# Designing a minibinder for an Actinosynnema UspA domain

A glutamate stood out at this site on a UspA domain-containing protein from Actinosynnema. It sat at the end of a loop, just before a strand, where serine and arginine side chains of a 94-residue minibinder gathered around it. All structures and binding effects described here were predicted by computer, and none was measured.

Target sequence: MNIGAIVVGVDGSERCRKALAWAMDEAVAQGRPLHVVNAWELCDEGERVSRARSVALVERLLRQVCDGRDVVPEVVRHSVRGCASEVLSRRARGQAMLVLGEEGKVSASAPVVVAPAPRGPVD

Starting binder: MKKFSLELVEEEDYMSLRLYNKKGKLIGSVVLEKDTGLMSMSFAFGKGLKFLEPNISNNPEETIKVKIKKLKKEFKKFKKEDVDLDKLIKEALN

Backbone model:
Amino acid sequence: MNIGAIVVGVDGSERCRKALAWAMDEAVAQGRPLHVVNAWELCDEGERVSRARSVALVERLLRQVCDGRDVVPEVVRHSVRGCASEVLSRRARGQAMLVLGEEGKVSASAPVVVAPAPRGPVD
Amino acid sequence: MKKFSLELVEEEDYMSLRLYNKKGKLIGSVVLEKDTGLMSMSFAFGKGLKFLEPNISNNPEETIKVKIKKLKKEFKKFKKEDVDLDKLIKEALN
């Protein structure tokens, strides 16, 4: 049986790093895959460079968040060209939840959760 | 008599080979992203997340085709044979 994923949108900000950490913990707790999405737009240096920057950003965030973690969920990375609100809305369709680091203008059929601030020291 | 099971999931933009224990709990997976050819491995038992490719390939279409074939071949092999999981895990980590 295919269960829905937790989808998290990231952009390199500290709020998105915290959202990724929260979403990863939630995915482990619920036994769901985690889909990490960065929406990128074409830069002056072309599509190959724009995509490479997105891939590198997502990988860097995942290395930071996974540092010191022994247990992680299944992780799927999506570096997708397009407007962030449209990309995130489409990727969250039919999934269990969409996690964001801050409130945004995303309308999705899945529940949208703004990740809470971490409580106290990080373990 | 296998204590573990594999599931091959193929979606439009990624493929995942999932390893489950006898209780049906996901204990690891290998994900291939079809757009980039990037691979990663996730573990539920002490190894975290491992990136199997550092950067986008110069020839991603050929790389993706080869990786898809490799994943499907390993899946078919596992279904036919009593595979030593300890050996598989050690090889995946190297």

In the starting model, that glutamate, target E74, accepted hydrogen bonds from binder S16 and S29 and formed a salt bridge with binder R18. Binder Y14 lay against target H35 and V76, while binder L49 and F51 met the target helix around L62. Backbone hydrogen bonds joined a binder loop to target D70 and V72. Every edit below was made to the binder, on the best design so far.

## 1. S16K

With S16K, the variant ranked far lower than the start. The serine, on binder strand 2, had hydrogen-bonded to target E74, whereas the lysine variant could not be placed reliably on the target. Lysine can pair with glutamate, but its long side chain may have been unable to fit where the small hydroxyl had sat.

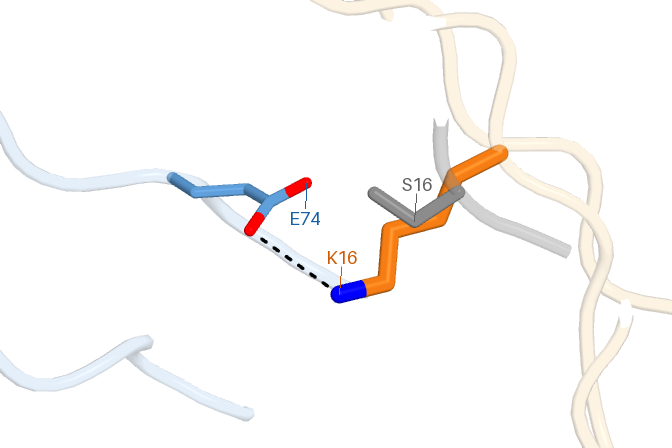
S16K is shown beside target E74, with the old side chain gray, the new one orange and the target residue blue. Each close-up shows one of several predicted models, with close polar atoms joined by dashes; the description keeps to bonds found in a majority of the models.

## 2. E33D, A44Y, L49V and F51L

Together, E33D, A44Y, L49V and F51L came out far behind in the prediction, with no dependable binding arrangement. Binder E33 on strand 3 had formed a salt bridge with target R77, and L49 and F51 on strand 5 had covered target L62 and its neighbours. Shortening these side chains may have left their partners out of reach, while tyrosine added bulk where A44 had only grazed the target's D70–V72 loop. No single edit could be blamed.

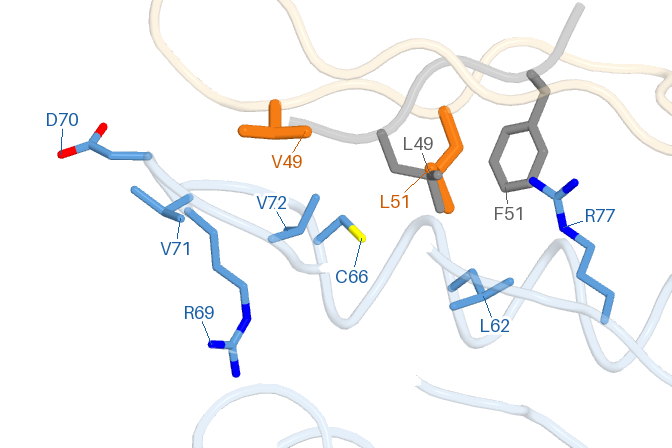
F51L and L49V are shown with target residues including L62, C66 and R77.

## 3. E11K, L26F, G28M and S42P

The variant carrying E11K, L26F, G28M and S42P ranked higher and became the best design so far. Binder loop residue L26 had only brushed target E74, but phenylalanine rested against P73 and E74, plausibly because its ring offered a broader surface. On strand 4, proline traded serine's hydrogen bonds to the backbone of target P73 and V75 for packing against E74.

Binder position 11 still scarcely reached target N2, and position 28 had no lasting contact before or after. Elsewhere, binder Y14 gained packing with target H78, and binder G48 lost its backbone bond to target D70. All four edits were carried forward, though this variant did not separate their effects.

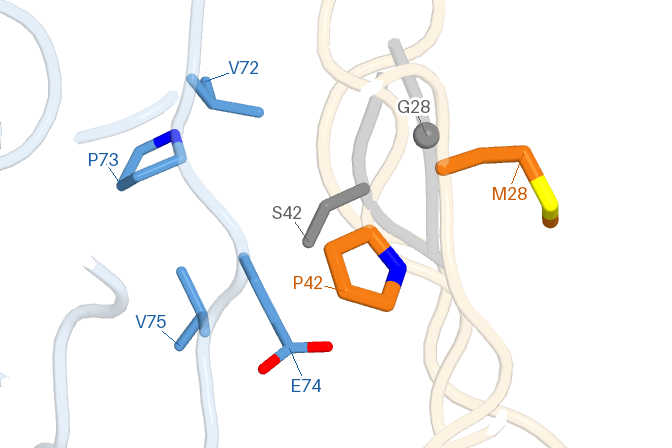
S42P and G28M are shown with target V72, P73, E74 and V75.

## 4. F4N

F4N was expected to help, and it was kept in the new best design so far. Neither residue at this binder loop position touched the target consistently, so the contacts did not explain the gain. A polar amide may simply have suited the loop better than a hydrophobic ring.

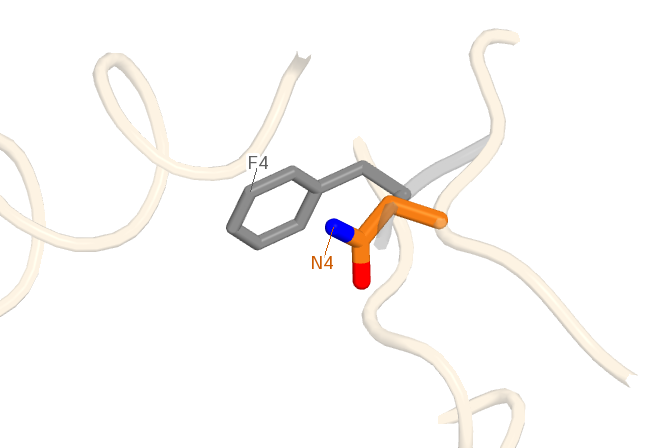
F4N is shown with no target residue close enough to draw.

## 5. P42S

Restoring the original serine with P42S was predicted to make the design bind far more weakly, so proline stayed. The serine on strand 4 still lay against target E74 and even added a hydrogen bond to the backbone of V75, leaving the loss unexplained by contacts. Proline restricts its own backbone and may have held this stretch in a useful shape. An extra hydrogen bond did not guarantee a better design.

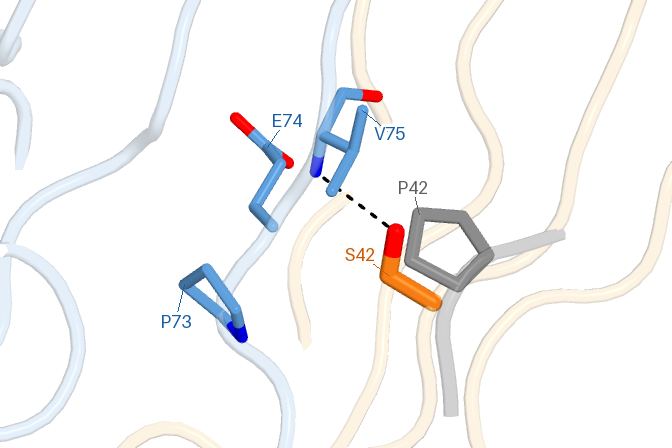
P42S is shown with target P73, E74 and V75.

## 6. K11T, Y14N, F26E and N58Q

Combining K11T, Y14N, F26E and N58Q put the variant far behind, and its placement was uncertain. In the best design so far, binder loop residues K11 and N58 hydrogen-bonded to target N2 and R48, respectively. Binder Y14 covered target H35, V76 and H78, and F26 covered P73 and E74. Removing both rings probably cost packing, and the new glutamate may have repelled E74, but these effects were not isolated.

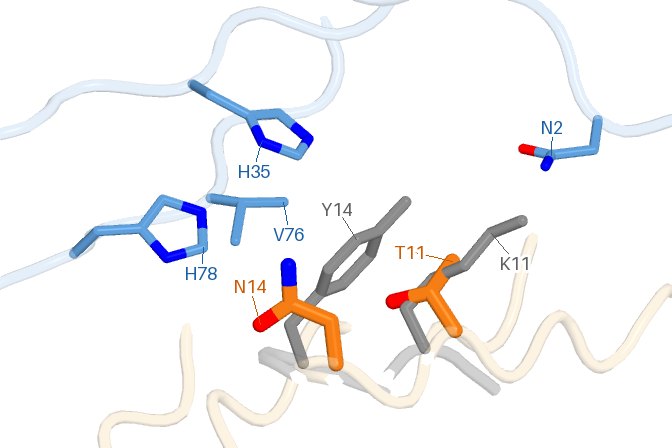
Y14N and K11T are laid onto the earlier design's pose, with target N2, H35, V76 and H78.

## 7. T36S

The T36S variant was expected to be a much weaker binder. Threonine in this binder loop had leaned on target helix residue R51, while serine, a methyl group smaller, kept no regular contact. Binder I56 also lost R51, N58 lost its hydrogen bond to target R48, and F26 lost target P73. The methyl may have met the nonpolar part of the arginine and steadied a wider patch.

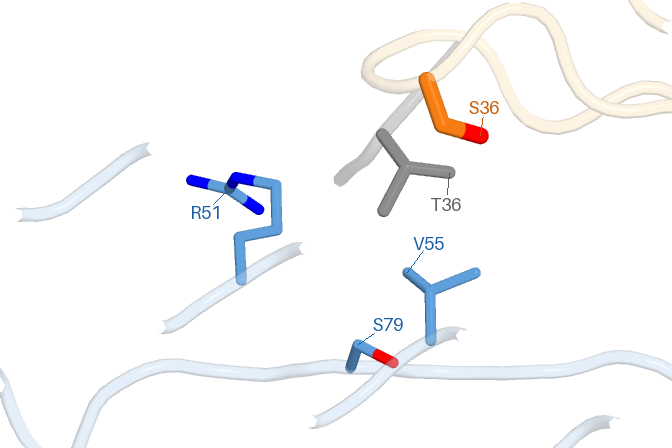
T36S is shown with target R51, V55 and S79.

## 8. S16H

S16H ranked far lower than the best design so far. It replaced the strand 2 hydroxyl that bonded to target E74, and no trustworthy complex emerged. Histidine, like lysine, can donate a hydrogen bond, so both results suggested that size and geometry mattered here.

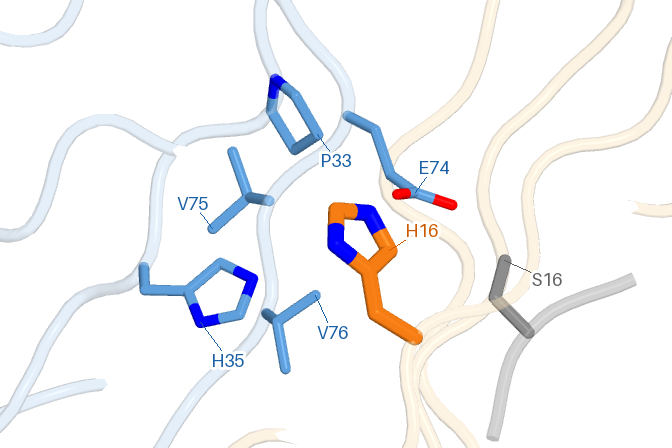
S16H is laid onto the earlier design's pose, with target residues including H35, E74 and V76.

## 9. S16A, L38V, L49F and F51H

Much weaker binding was predicted for S16A, L38V, L49F and F51H together. Alanine gave up the hydrogen bond to target E74, although valine at binder position 38 preserved contact with target V55. On strand 5, F49 merely skimmed target E59 where leucine had sat against L62 and V75, and H51 kept none of phenylalanine's contacts with E59, L62, R63 and R77. Binder A44 also lost its backbone bond to target V72. The polar losses, the packing losses or both could have been responsible.

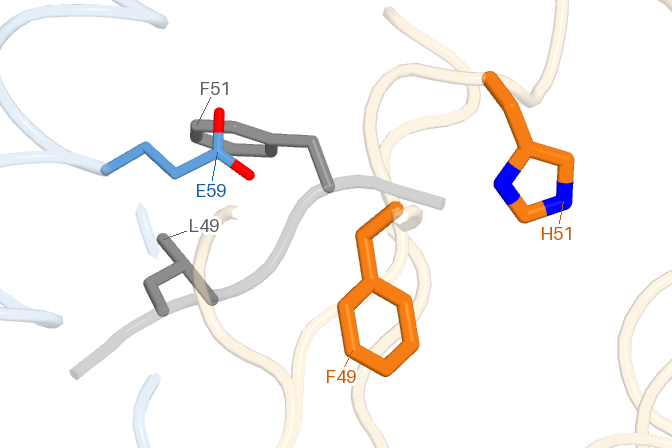
L49F and F51H are shown near target E59, with the old binder laid onto the new pose.

## 10. Y14I, M39Y, F51H and I56V

The set Y14I, M39Y, F51H and I56V fell far behind in the prediction and gave no clear binding position. It replaced the large rings at binder positions 14 and 51 and shortened loop residue I56, which had touched target R51 and V55. Binder M39 on strand 4 had bonded to target R77 through its backbone, which tyrosine could in principle also do. Lost packing was a plausible cause, though an unproven one.

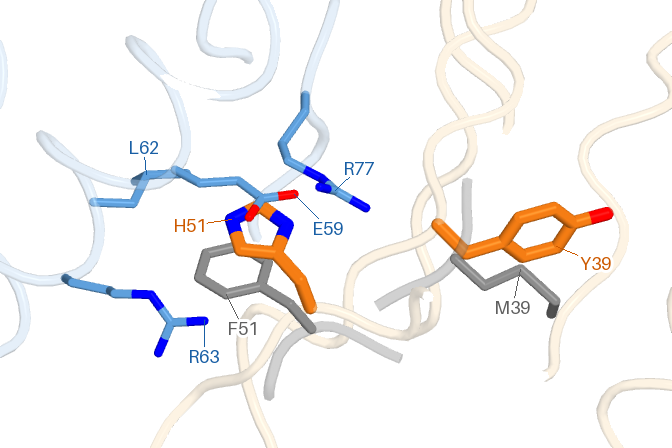
F51H and M39Y are laid onto the earlier design's pose, with target E59, L62, R63 and R77.

## 11. E7G, F26V, A44L and E53M

E7G, F26V, A44L and E53M were jointly expected to hurt badly, and the binder's location was unresolved. Binder E7 on strand 1 had hydrogen-bonded to the backbone of target M1, and A44 had paired backbones with target V72, while loop residue E53 had no persistent partner. Glycine may have loosened the strand, valine may have covered target P73 less well than F26, or leucine may have crowded the paired loops.

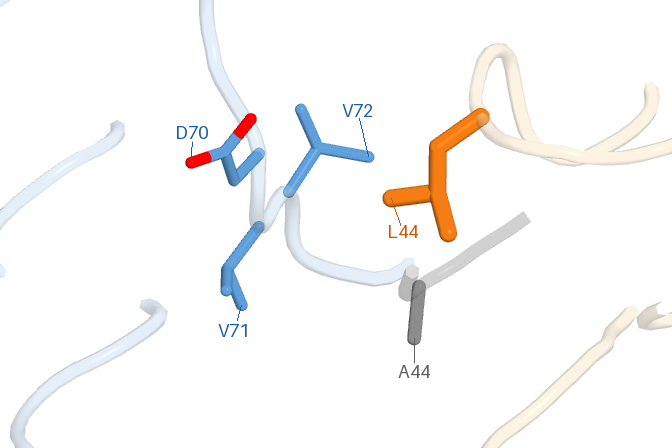
A44L is laid onto the earlier design's pose, with target D70, V71 and V72.

## 12. E7R, D13A, S29H and F45L

With E7R, D13A, S29H and F45L, the design ranked far lower and lacked a reliable fit. Alanine removed the charge that had paired binder D13 with target R91, and histidine put a ring where S29 on strand 3 had bonded to target E74. Binder E7's bond to target M1 and F45's packing against target V71 were also at stake. Any of these changes could have contributed.

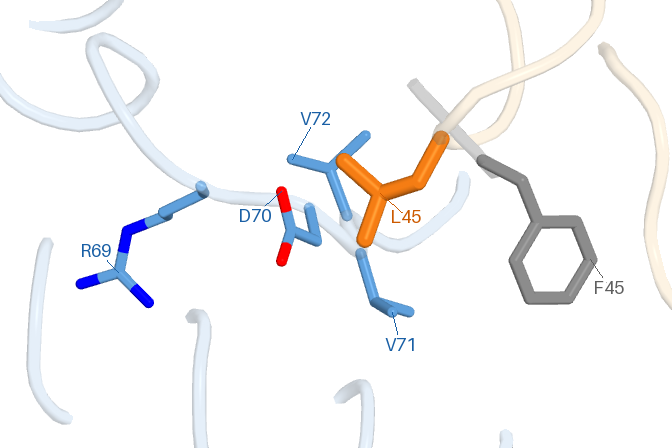
F45L is laid onto the earlier design's pose, with target R69, D70, V71 and V72.

## 13. E7Y, A44K, F51W and P60W

A far weaker binder was expected from E7Y, A44K, F51W and P60W, for which no convincing complex was modelled. Every edit enlarged a side chain, at binder positions that had faced target M1, V72, the L62 patch and, only faintly, R51. Crowding was one possible reason, as was a change to binder helix 1 on losing P60.

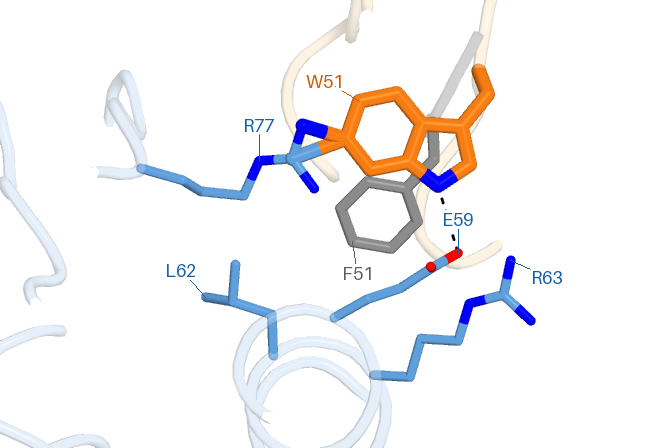
F51W is shown with target E59, L62, R63 and R77.

## 14. T36W

T36W came out far behind in the prediction. Where threonine had met target R51, tryptophan lay against V55, R77 and S79, and the binder shifted. Binder D13, L38 and P42 lost their packing with target H78, V55 and E74, respectively. Taken with T36S, this suggested a narrow size preference, with serine too small to hold the contact and tryptophan large enough to displace the binder.

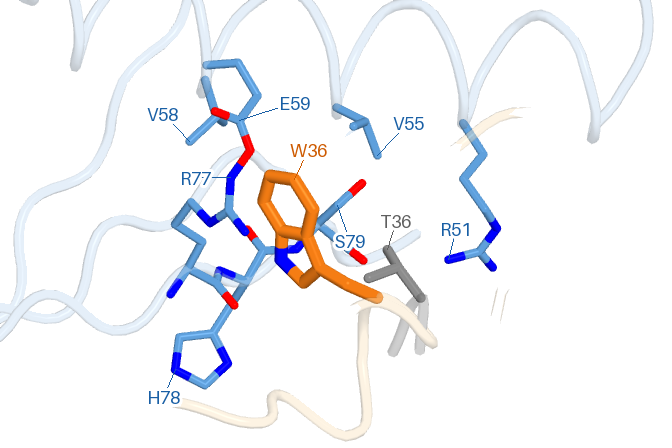
T36W is shown with target residues including R51, V55, R77 and S79.

## 15. S16T, R18A, E33Y and F51Y

The variant with S16T, R18A, E33Y and F51Y ranked much lower and could not be positioned with confidence. Alanine removed binder R18's salt bridge to target E74, while threonine kept a hydroxyl at position 16 but added a branch. Tyrosines replaced binder E33, beside target R77 and H78, and F51, beside the target helix. The lost charge pair was a reasonable suspect, but it was never tested alone.

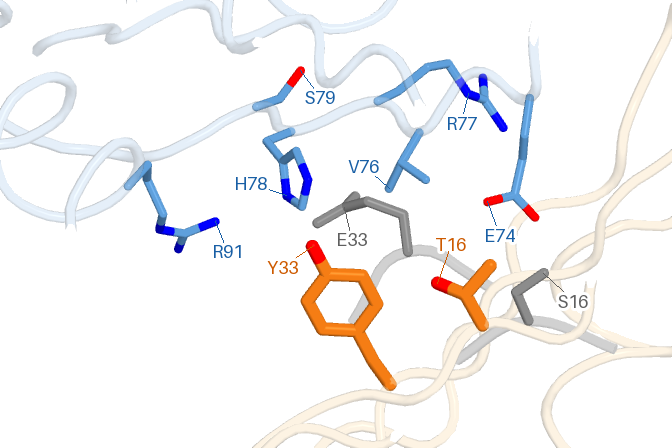
E33Y and S16T are laid onto the earlier design's pose, with target residues including E74, R77 and H78.

## 16. T63F

The T63F variant was predicted to bind far more weakly. This position on binder helix 1 had no sustained target contact with either side chain. Elsewhere, binder D35 lost its salt bridge to target R91, the backbone bond to target V72 passed from binder A44 to F43, and binder G48 gained one to target D70. These mixed changes did not clearly explain the drop, though the ring may have disturbed the binder's own packing.

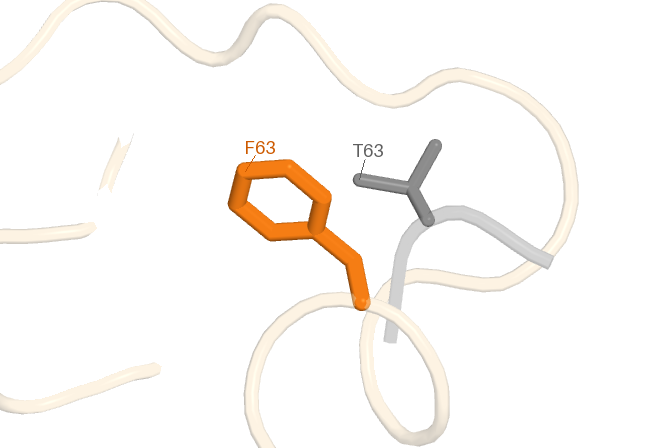
T63F is shown with the old binder laid onto the new pose and no target residue close enough to draw.

## The best design and what the target favored

Variant 4 was the best overall, carrying F4N, E11K, L26F, G28M and S42P. It ranked far higher than the start, and its interface was predicted with confidence.

Final binder: MKKNSLELVEKEDYMSLRLYNKKGKFIMSVVLEKDTGLMSMPFAFGKGLKFLEPNISNNPEETIKVKIKKLKKEFKKFKKEDVDLDKLIKEALN

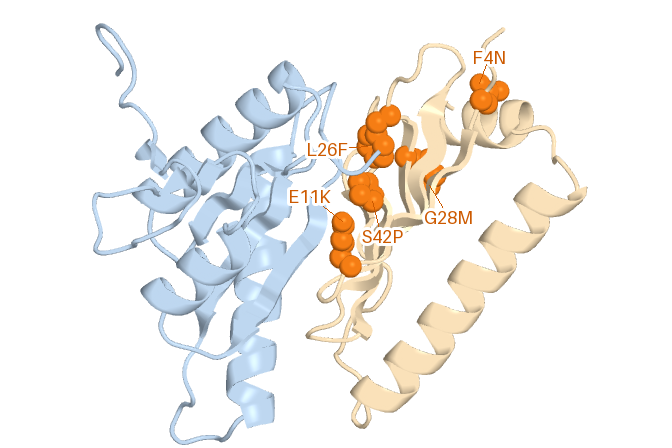
The final complex is shown with the target pale blue, the binder pale orange and side chains that differ from the start as orange spheres.

Around target E74, the predictions favored small hydrogen-bond donors at binder S16 and S29, a positive charge at R18, and packing from F26, V31 and P42. Single edits supported serine at 16 and proline at 42, as well as threonine at 36 against target R51.

Evidence for the rest came from contacts and grouped edits, so it was less certain. The favored design placed aromatic Y14 against target H35, V76 and H78, hydrophobic L49 and F51 around target L62, and acidic D13 and D35 near target R91. Small A44 and G46 paired their backbones with the target's D70–V72 loop.

The predictions argued against bulky residues at binder position 16, serine or tryptophan at 36, serine at 42, and combinations that stripped away interface rings or charge pairs. Positions without steady target contact mattered too: the predictions favored asparagine over phenylalanine at 4, and threonine over phenylalanine at 63.